The target is a response regulatory domain-containing protein from Bacteria candidate phyla.

Target sequence: MRPGILIIEDDDDAREVLQMSLEAEGQSVRVAANGDDGIALAAASRPDVVFIDLGLPGLDGFEVARRLRALLGTSVRLIALTGHGRTEDREATAAAGFDGHLMKPIGADAIIALLAA

Starting binder sequence: SEESEEERLREVAERAIRKRERIRERRRRGGPVSPEVIAMLIDVARVLLERLAELDSPFARSMRRRLRRRLEEFLQ

The predicted pose of the binder on its target:
Amino acid sequence: MRPGILIIEDDDDAREVLQMSLEAEGQSVRVAANGDDGIALAAASRPDVVFIDLGLPGLDGFEVARRLRALLGTSVRLIALTGHGRTEDREATAAAGFDGHLMKPIGADAIIALLAA
Amino acid sequence: SEESEEERLREVAERAIRKRERIRERRRRGGPVSPEVIAMLIDVARVLLERLAELDSPFARSMRRRLRRRLEEFLQ
């Protein structure tokens, strides 16, 4: 069984390349360029895993995670995409309801290991 | 099926090549290029080469040669 995957990332390059990484590994993914679109898509598709960039403009990644946790409960894994060198992100991500994180740049091996867990 | 896997890999490989060319062109013009995106694109190429190596077809061999050549050009 393949998990339903959603990526919420505003950077066009990063979003497209992460999607390509997952597709190269045989995954089917949905993508959103902002938090509001991501939340709407998650409500409609009820993904198993959501990757959320913490640096989203407007509705930031922490607020997106809080809203998704409220919407989907514990049935969803929320994974933070973190920038280089952000140590305080671990405490903030846990508080917002994230189940884990990946540090950019994100490689295929890290994605596969996370999906297998 | 192997044919379905081949089509999926073809589509991803062609998108990756086009994306790499767009990034290379932006870099040539002096536009912003994220080192993280570059690293991720190199990793996509690695994954594609590995997956294509598992196939036994003329398409897979041709695409691997094309991907290797394009990666070498990108790293110049």

All structures and binding outcomes here are computed predictions, with no experimental measurement behind them.

## Variant 1

Q: What comes of glutamate in place of Pro35, glutamine in place of Met40 and lysine in place of Arg46, all in the binder's second helix? Pro35 has no steady target contact, Met40 rests on target Val17, Leu18 and Pro105, and Arg46 forms a salt bridge with target Asp109.

A: Predicted binding is about the same, so the starting design remains the incumbent, the design to beat. Gln40 hydrogen-bonds to the backbone of target Ile106, perhaps offsetting lost hydrophobic contact. Lys46 drops the bridge, which appears dispensable.

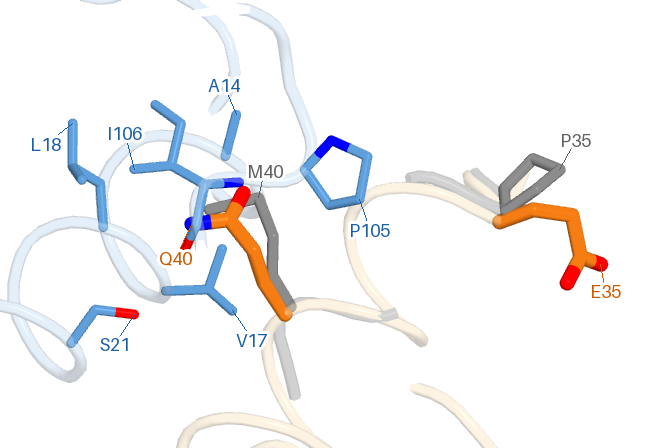
Glutamine at 40 and glutamate at 35 with target Val17, Pro105 and Ile106; close-ups show old side chains gray, new ones orange and target residues blue. Each close-up shows one of several predicted models, with close polar atoms joined by dashes; the text follows the consensus of the predictions, so the two can differ.

## Variant 2

Q: How about histidine in place of Asp43 and phenylalanine in place of Leu48? In helix 2, Asp43 touches target Gly107 and hydrogen-bonds to the Ala108 backbone, while Leu48 meets target Ala24.

A: The variant ranks far lower. Phe48 still meets Ala24, but His43 only grazes target Glu25. Losing the backbone bond, for which a carboxylate is well suited, may explain the drop.

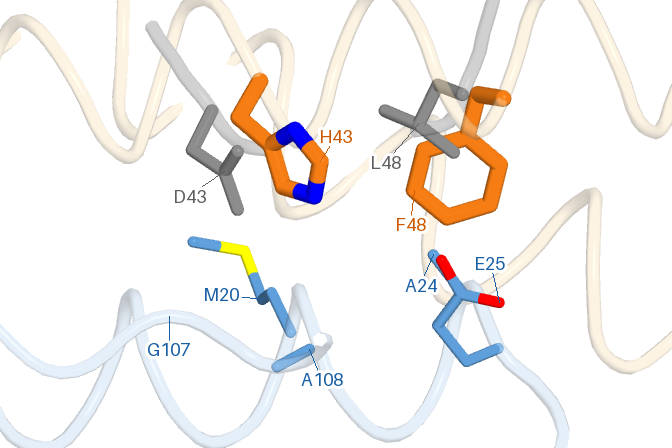
Histidine at 43 and phenylalanine at 48 with target Ala24, Gly107 and Ala108.

## Variant 3

Q: What about glutamine in place of Ile23, phenylalanine in place of Leu41 and glutamate in place of Arg46? Ile23, in helix 1, grazes target Asp13; in helix 2, Leu41 touches target Val17 and Arg46 pairs with Asp109.

A: The predicted loss is large, and no reliable complex emerges. Crowding at Val17 or repulsion from Asp109 could contribute.

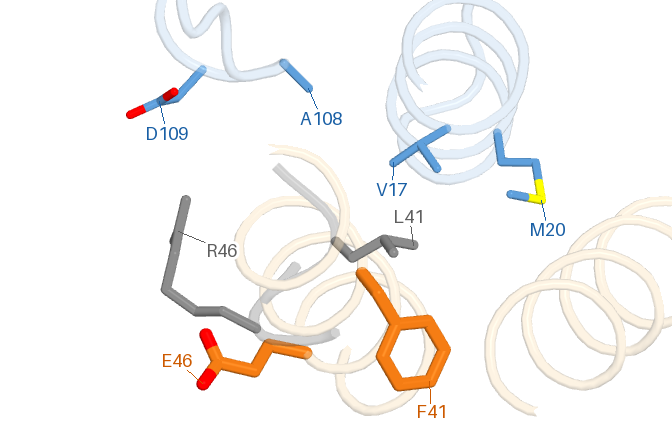
Phenylalanine at 41 and glutamate at 46 with target Val17 and Asp109.

## Variant 4

Q: What follows from tryptophan in place of Arg22 and glutamate in place of Arg51? These arginines, in helices 1 and 2, form salt bridges with target Glu16 and Glu25 respectively.

A: This is expected to be a weaker binder. Both bridges disappear: Trp22 merely brushes target Asp13, and Glu51 sits near Glu25, where like charges probably repel.

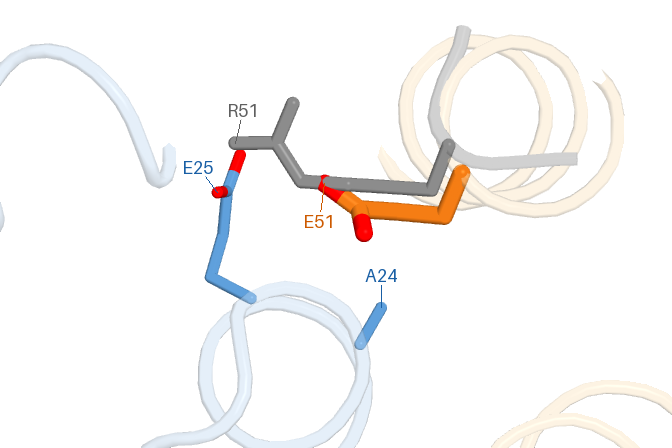
Glutamate at 51 with target Ala24 and Glu25.

## Variant 5

Q: Consider histidine in place of Arg8, valine in place of Lys19 and leucine in place of Gly31. In helix 1, Arg8 hydrogen-bonds to the backbone of target Glu23 and Ala24, while Lys19 lies along Val17 and Met20 and bridges to Asp13 and Glu16. Gly31 is in a loop, without steady contact. What happens?

A: Predicted binding is weaker. His8 keeps only the Glu23 bond, and Val19 reaches only Glu16 and Met20. Valine may be too short here, and it is a poor helix former.

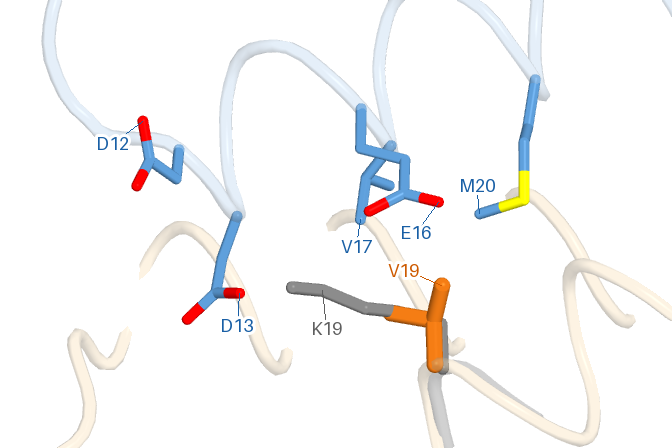
Valine at 19 with target Asp13, Glu16, Val17 and Met20.

## Variant 6

Q: How does the binder fare with tyrosine in place of Arg8 and asparagine in place of Arg26? Both are in helix 1, where Arg8 bonds to the target backbone and Arg26 pairs with target Asp13.

A: It ranks far lower. Tyr8 bonds to the backbone of target Glu23 and Gln27, but Asn26 loses touch, and the bridges from binder Arg46 and Arg51 vanish too. Forfeiting these charge pairs is a plausible cause.

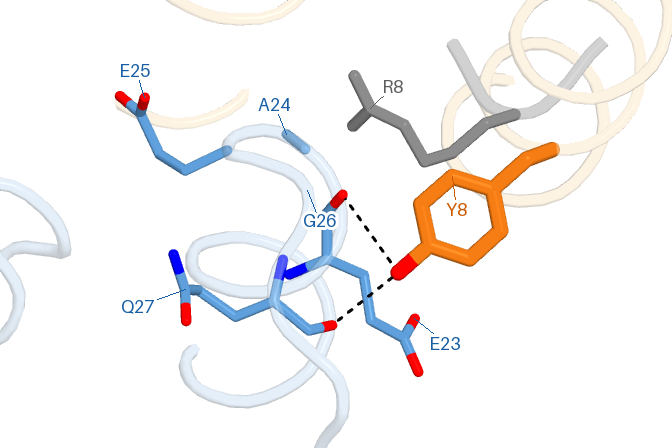
Tyrosine at 8 with target Glu23, Ala24 and Gln27.

## Variant 7

Q: What of isoleucine in place of Arg15 and arginine in place of Lys19? In helix 1, both touch target Met20; Arg15 also pairs with Glu23, and Lys19 with Asp13 and Glu16.

A: A large predicted loss follows, with no dependable binding arrangement. Isoleucine cannot make arginine's polar contacts, though either mutation could be responsible.

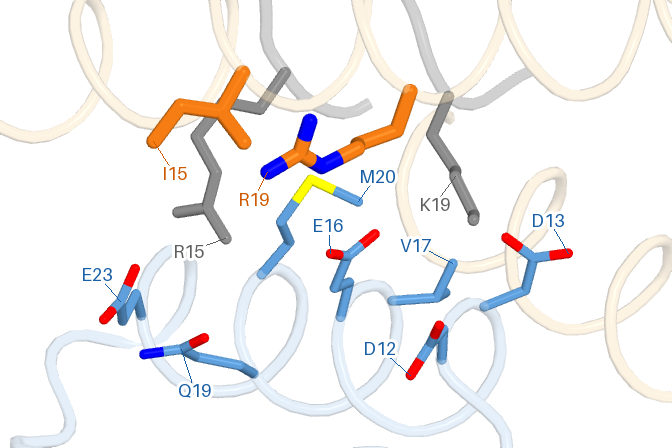
Isoleucine at 15 and arginine at 19 with target Glu16, Met20 and Glu23.

## Variant 8

Q: And asparagine in place of Lys19, with leucine in place of Asp43? Lys19 spans target Asp13, Glu16, Val17 and Met20, while Asp43 holds the Ala108 backbone.

A: Predicted binding is much weaker. Asn19 hydrogen-bonds to Glu16 but misses Asp13 and Val17. Leu43 makes no steady contact, again suggesting that the aspartate matters.

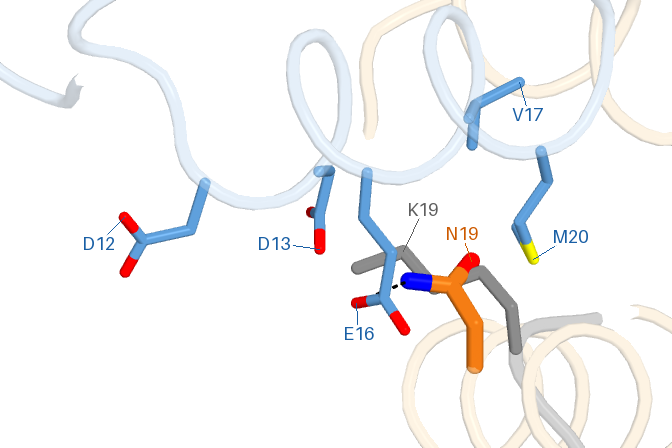
Asparagine at 19 with target Glu16, Val17 and Met20.

## Variant 9

Q: What results from isoleucine in place of Leu9, glutamate in place of Val44 and phenylalanine in place of Arg51? Leu9, in helix 1, brushes target Ala24; in helix 2, Val44 touches target Ser21 and Arg51 pairs with Glu25.

A: The variant ranks far lower and cannot be placed confidently on the target. Burying a charge at 44 while removing the bridge at 51 could be costly.

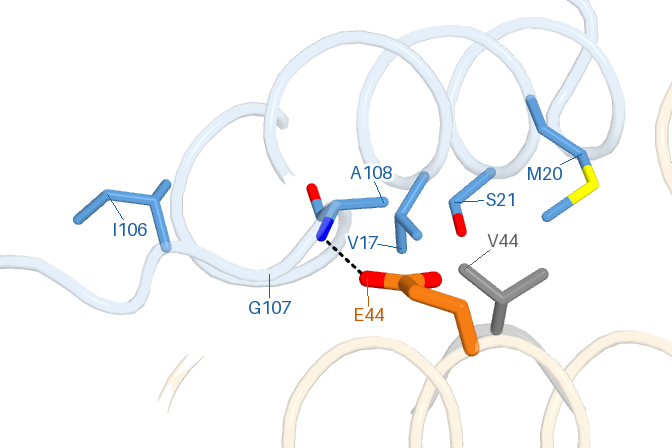
Glutamate at 44 with target Val17, Met20 and Ser21.

## Variant 10

Q: What happens with asparagine in place of Glu36, lysine in place of Arg51 and valine in place of Met63? In helix 2, Glu36 lies against target Lys104 and Pro105, and Arg51 pairs with Glu25. Met63, in helix 3, has no steady contact.

A: This is expected to be a stronger binder, and it becomes the incumbent with all three mutations. Asn36 keeps the same neighbours, while Lys51 retains the bridge and also nestles against target Ala24 and Glu25. That fit, or less negative charge facing an acidic target, may help.

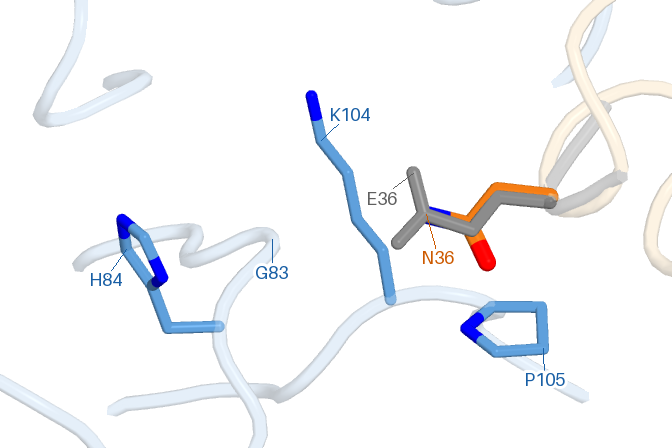
Asparagine at 36 with target Lys104 and Pro105.

## Variant 11

Q: What is the effect of histidine in place of Arg8 and lysine in place of Arg27, both in helix 1? Arg8 bonds to the backbone of target Glu23 and Ala24; Arg27 has no steady partner.

A: The ranking hardly moves, and the incumbent stays. His8 touches Glu23 and keeps that backbone bond, which may suffice.

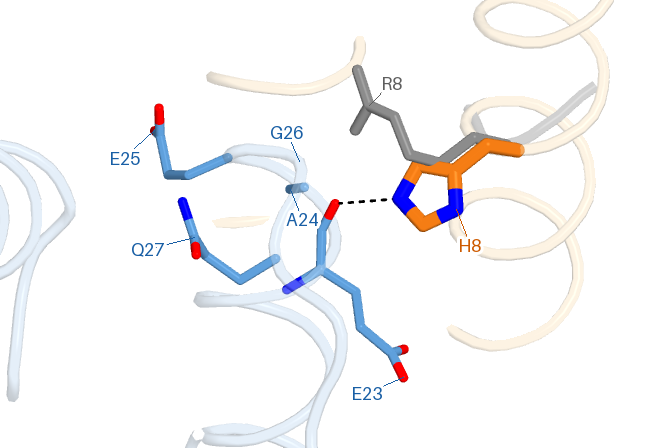
Histidine at 8 with target Glu23, Ala24 and Gly26.

## Variant 12

Q: What if histidine in place of Arg8 comes with histidine in place of Arg26 and leucine in place of Met40? Arg8 holds the target backbone, Arg26 pairs with target Asp13, and Met40 touches Val17, Leu18, Pro105 and Ile106.

A: The predicted loss is large. His26 loses Asp13, and Leu40 trades Pro105 and Ile106 for target Ala14. Since His8 was just tolerated and glutamine at 40 was too, the missing Arg26 bridge is the likeliest cause.

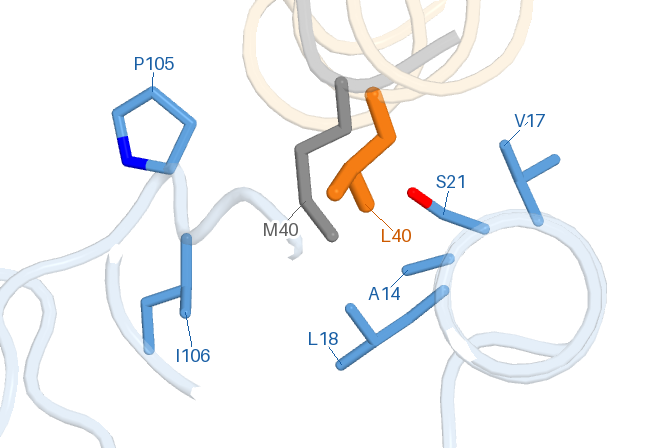
Leucine at 40 with target Ala14, Val17, Leu18 and Pro105.

## Variant 13

Q: How about lysine in place of Arg15 and glutamate in place of Lys51? Arg15 touches target Met20 and pairs with Glu23; Lys51 pairs with target Glu25.

A: The variant ranks lower. Lys15 preserves arginine's contacts, so suspicion falls on Glu51, which again faces the like charge of Glu25.

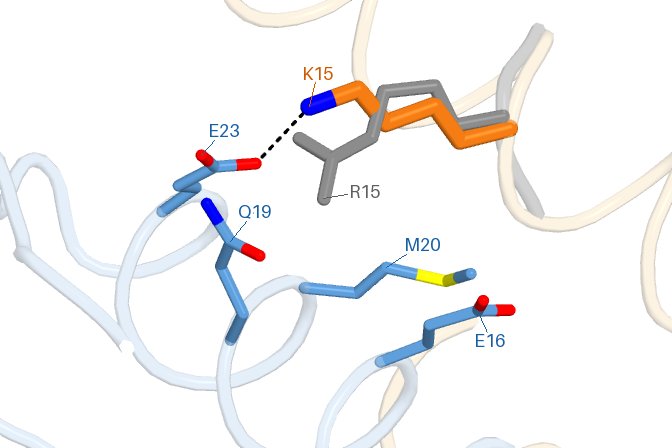
Lysine at 15 with target Met20 and Glu23.

## Variant 14

Q: What comes of leucine in place of Lys19 and aspartate in place of Ser34? Lys19 touches target Asp13, Val17 and Met20, with bridges to Asp13 and Glu16. Ser34, in a binder loop, has no steady contact.

A: The result is a predicted gain, and both mutations enter the incumbent. Leu19 gives up the bridges but still touches Asp13, Val17 and Met20, plausibly covering the hydrophobic patch better than valine or asparagine did. Asp34 stays off the target, though it might stabilize the start of helix 2.

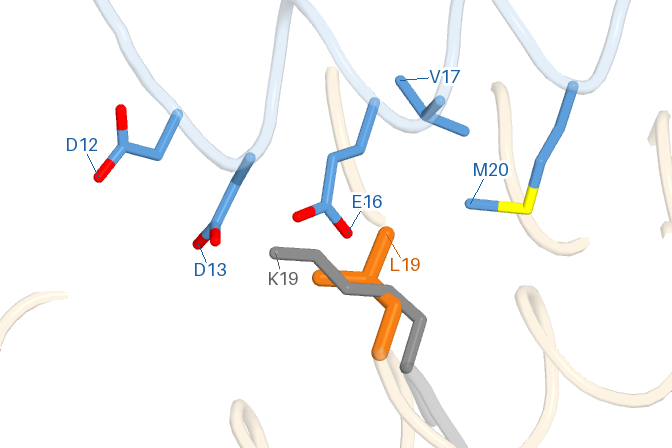
Leucine at 19 with target Asp13, Val17 and Met20.

## Variant 15

Q: What about valine in place of Arg28 and leucine in place of Val44? Arg28, in helix 1, has no steady partner, while Val44 touches target Met20 and Ser21.

A: Predicted binding is essentially unchanged, so neither is kept. Leu44 contacts Met20 but not Ser21, suggesting room for a somewhat larger nonpolar group.

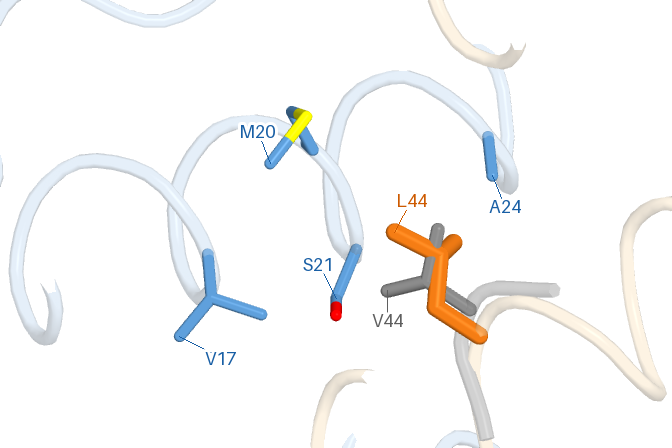
Leucine at 44 with target Met20 and Ser21.

## Variant 16

Q: What follows from alanine in place of Arg29 and alanine in place of Met40? Arg29, in helix 1, has no steady contact; Met40 rests on target Val17, Leu18, Pro105 and Ile106.

A: The variant ranks about level, and the incumbent stands. Ala40 touches only Val17. The contacts do not explain why so much lost packing costs so little.

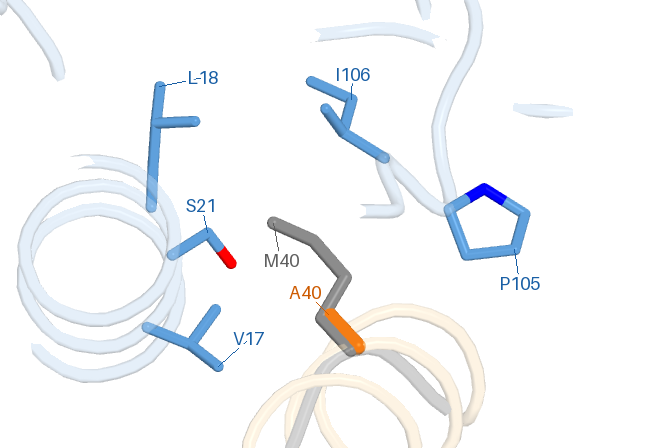
Alanine at 40 with target Val17, Leu18, Pro105 and Ile106.

## Variant 17

Q: Take lysine in place of Arg8, isoleucine in place of Arg15 and glycine in place of Val37. Arg8 holds the target backbone, Arg15 now hydrogen-bonds to target Gln19 and touches Met20, and Val37, in helix 2, meets Asp13 and Ala14. How does it fare?

A: Predicted binding is far weaker, with no trustworthy complex, as happened earlier with Ile15. Glycine may also loosen the helix.

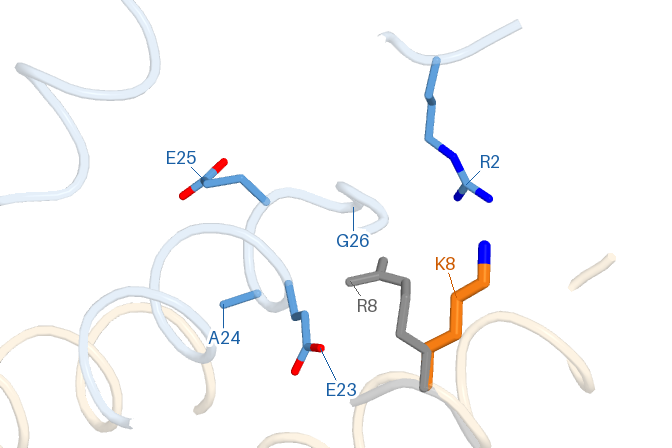
Lysine at 8, with the variant overlaid on the incumbent's pose, beside target Glu23, Ala24 and Gly26.

## Variant 18

Q: What of threonine in place of Arg15, proline in place of Ala16 and histidine in place of Asn36? Arg15 bonds to target Gln19, its helix neighbour Ala16 grazes target Met20, and Asn36 touches Lys104 and Pro105.

A: This is expected to be a much weaker binder. Thr15 and Pro16 touch Met20 and His36 keeps its neighbours, but the Gln19 bond is gone. Proline probably also distorts helix 1.

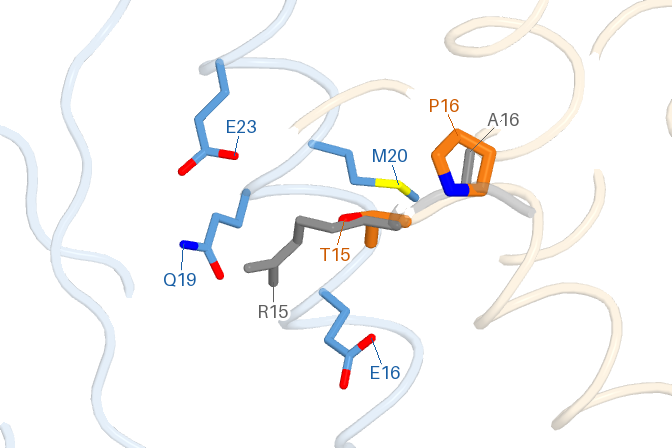
Threonine at 15 and proline at 16 with target Gln19 and Met20.

## Variant 19

Q: What happens with proline in place of Val37 and arginine in place of Lys51? Val37 touches target Asp13 and Ala14, and Lys51 pairs with Glu25.

A: It ranks far lower. Pro37 loses Ala14, Arg51 only brushes target Ala24 and Glu25, and binder Asp43 lets go of Gly107 and Ala108. Arginine formed a bridge from 51 in the starting design, so proline may be displacing helix 2.

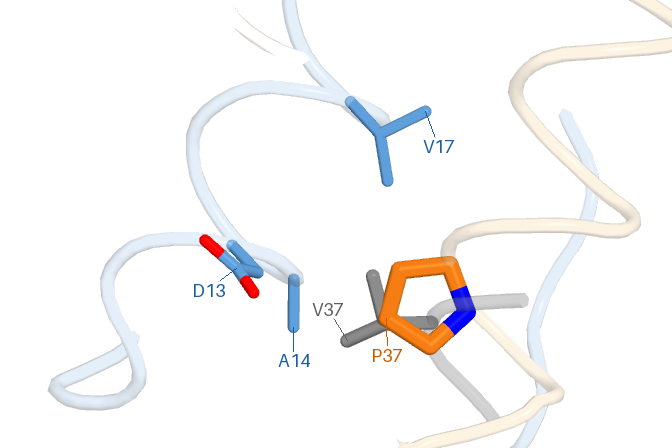
Proline at 37 with target Asp13, Ala14 and Val17.

## The overall best design

Q: Which design comes out on top?

A: Variant 14, carrying Leu19, Asp34, Asn36, Lys51 and Val63, ranks far higher than the start and has a confidently predicted interface. Its mutations arrived in groups, so none earns sole credit.

Final sequence: SEESEEERLREVAERAIRLRERIRERRRRGGPVDPNVIAMLIDVARVLLEKLAELDSPFARSVRRRLRRRLEEFLQ

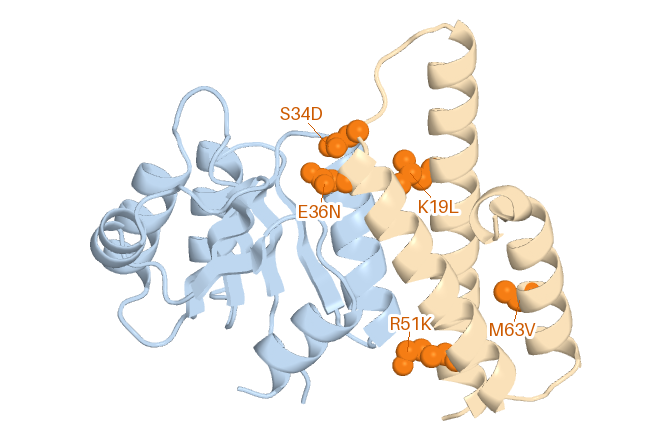
The final complex, with the target pale blue, the binder pale orange and side chains that differ from the start as orange spheres.

## What the target wants

Q: What do the predictions favor?

A: They favor two helices covering target Val17 and Met20 with nonpolar side chains: leucine at binder positions 19 and 41, valine at 12, and valine or leucine at 44, with Val37 beside target Ala14.

Around that patch, they favor positive charges facing the target's acids: Arg22 and Arg26 toward Glu16 and Asp13, and Lys51 toward Glu25. Position 15 suits a long, basic side chain that lies over Met20 and reaches Gln19 or Glu23. Binder Asp43 and Arg8 hydrogen-bond to the target backbone, with histidine tolerated at 8, and Asn36 sits against target Lys104 and Pro105. Position 40 accepts glutamine or alanine despite methionine's broad contact.

The predictions argue against acids at 44 or 51, short side chains at 15 or 19, replacing Arg26 or Asp43, proline at 16, and proline or glycine at 37, although each was tried only alongside other mutations.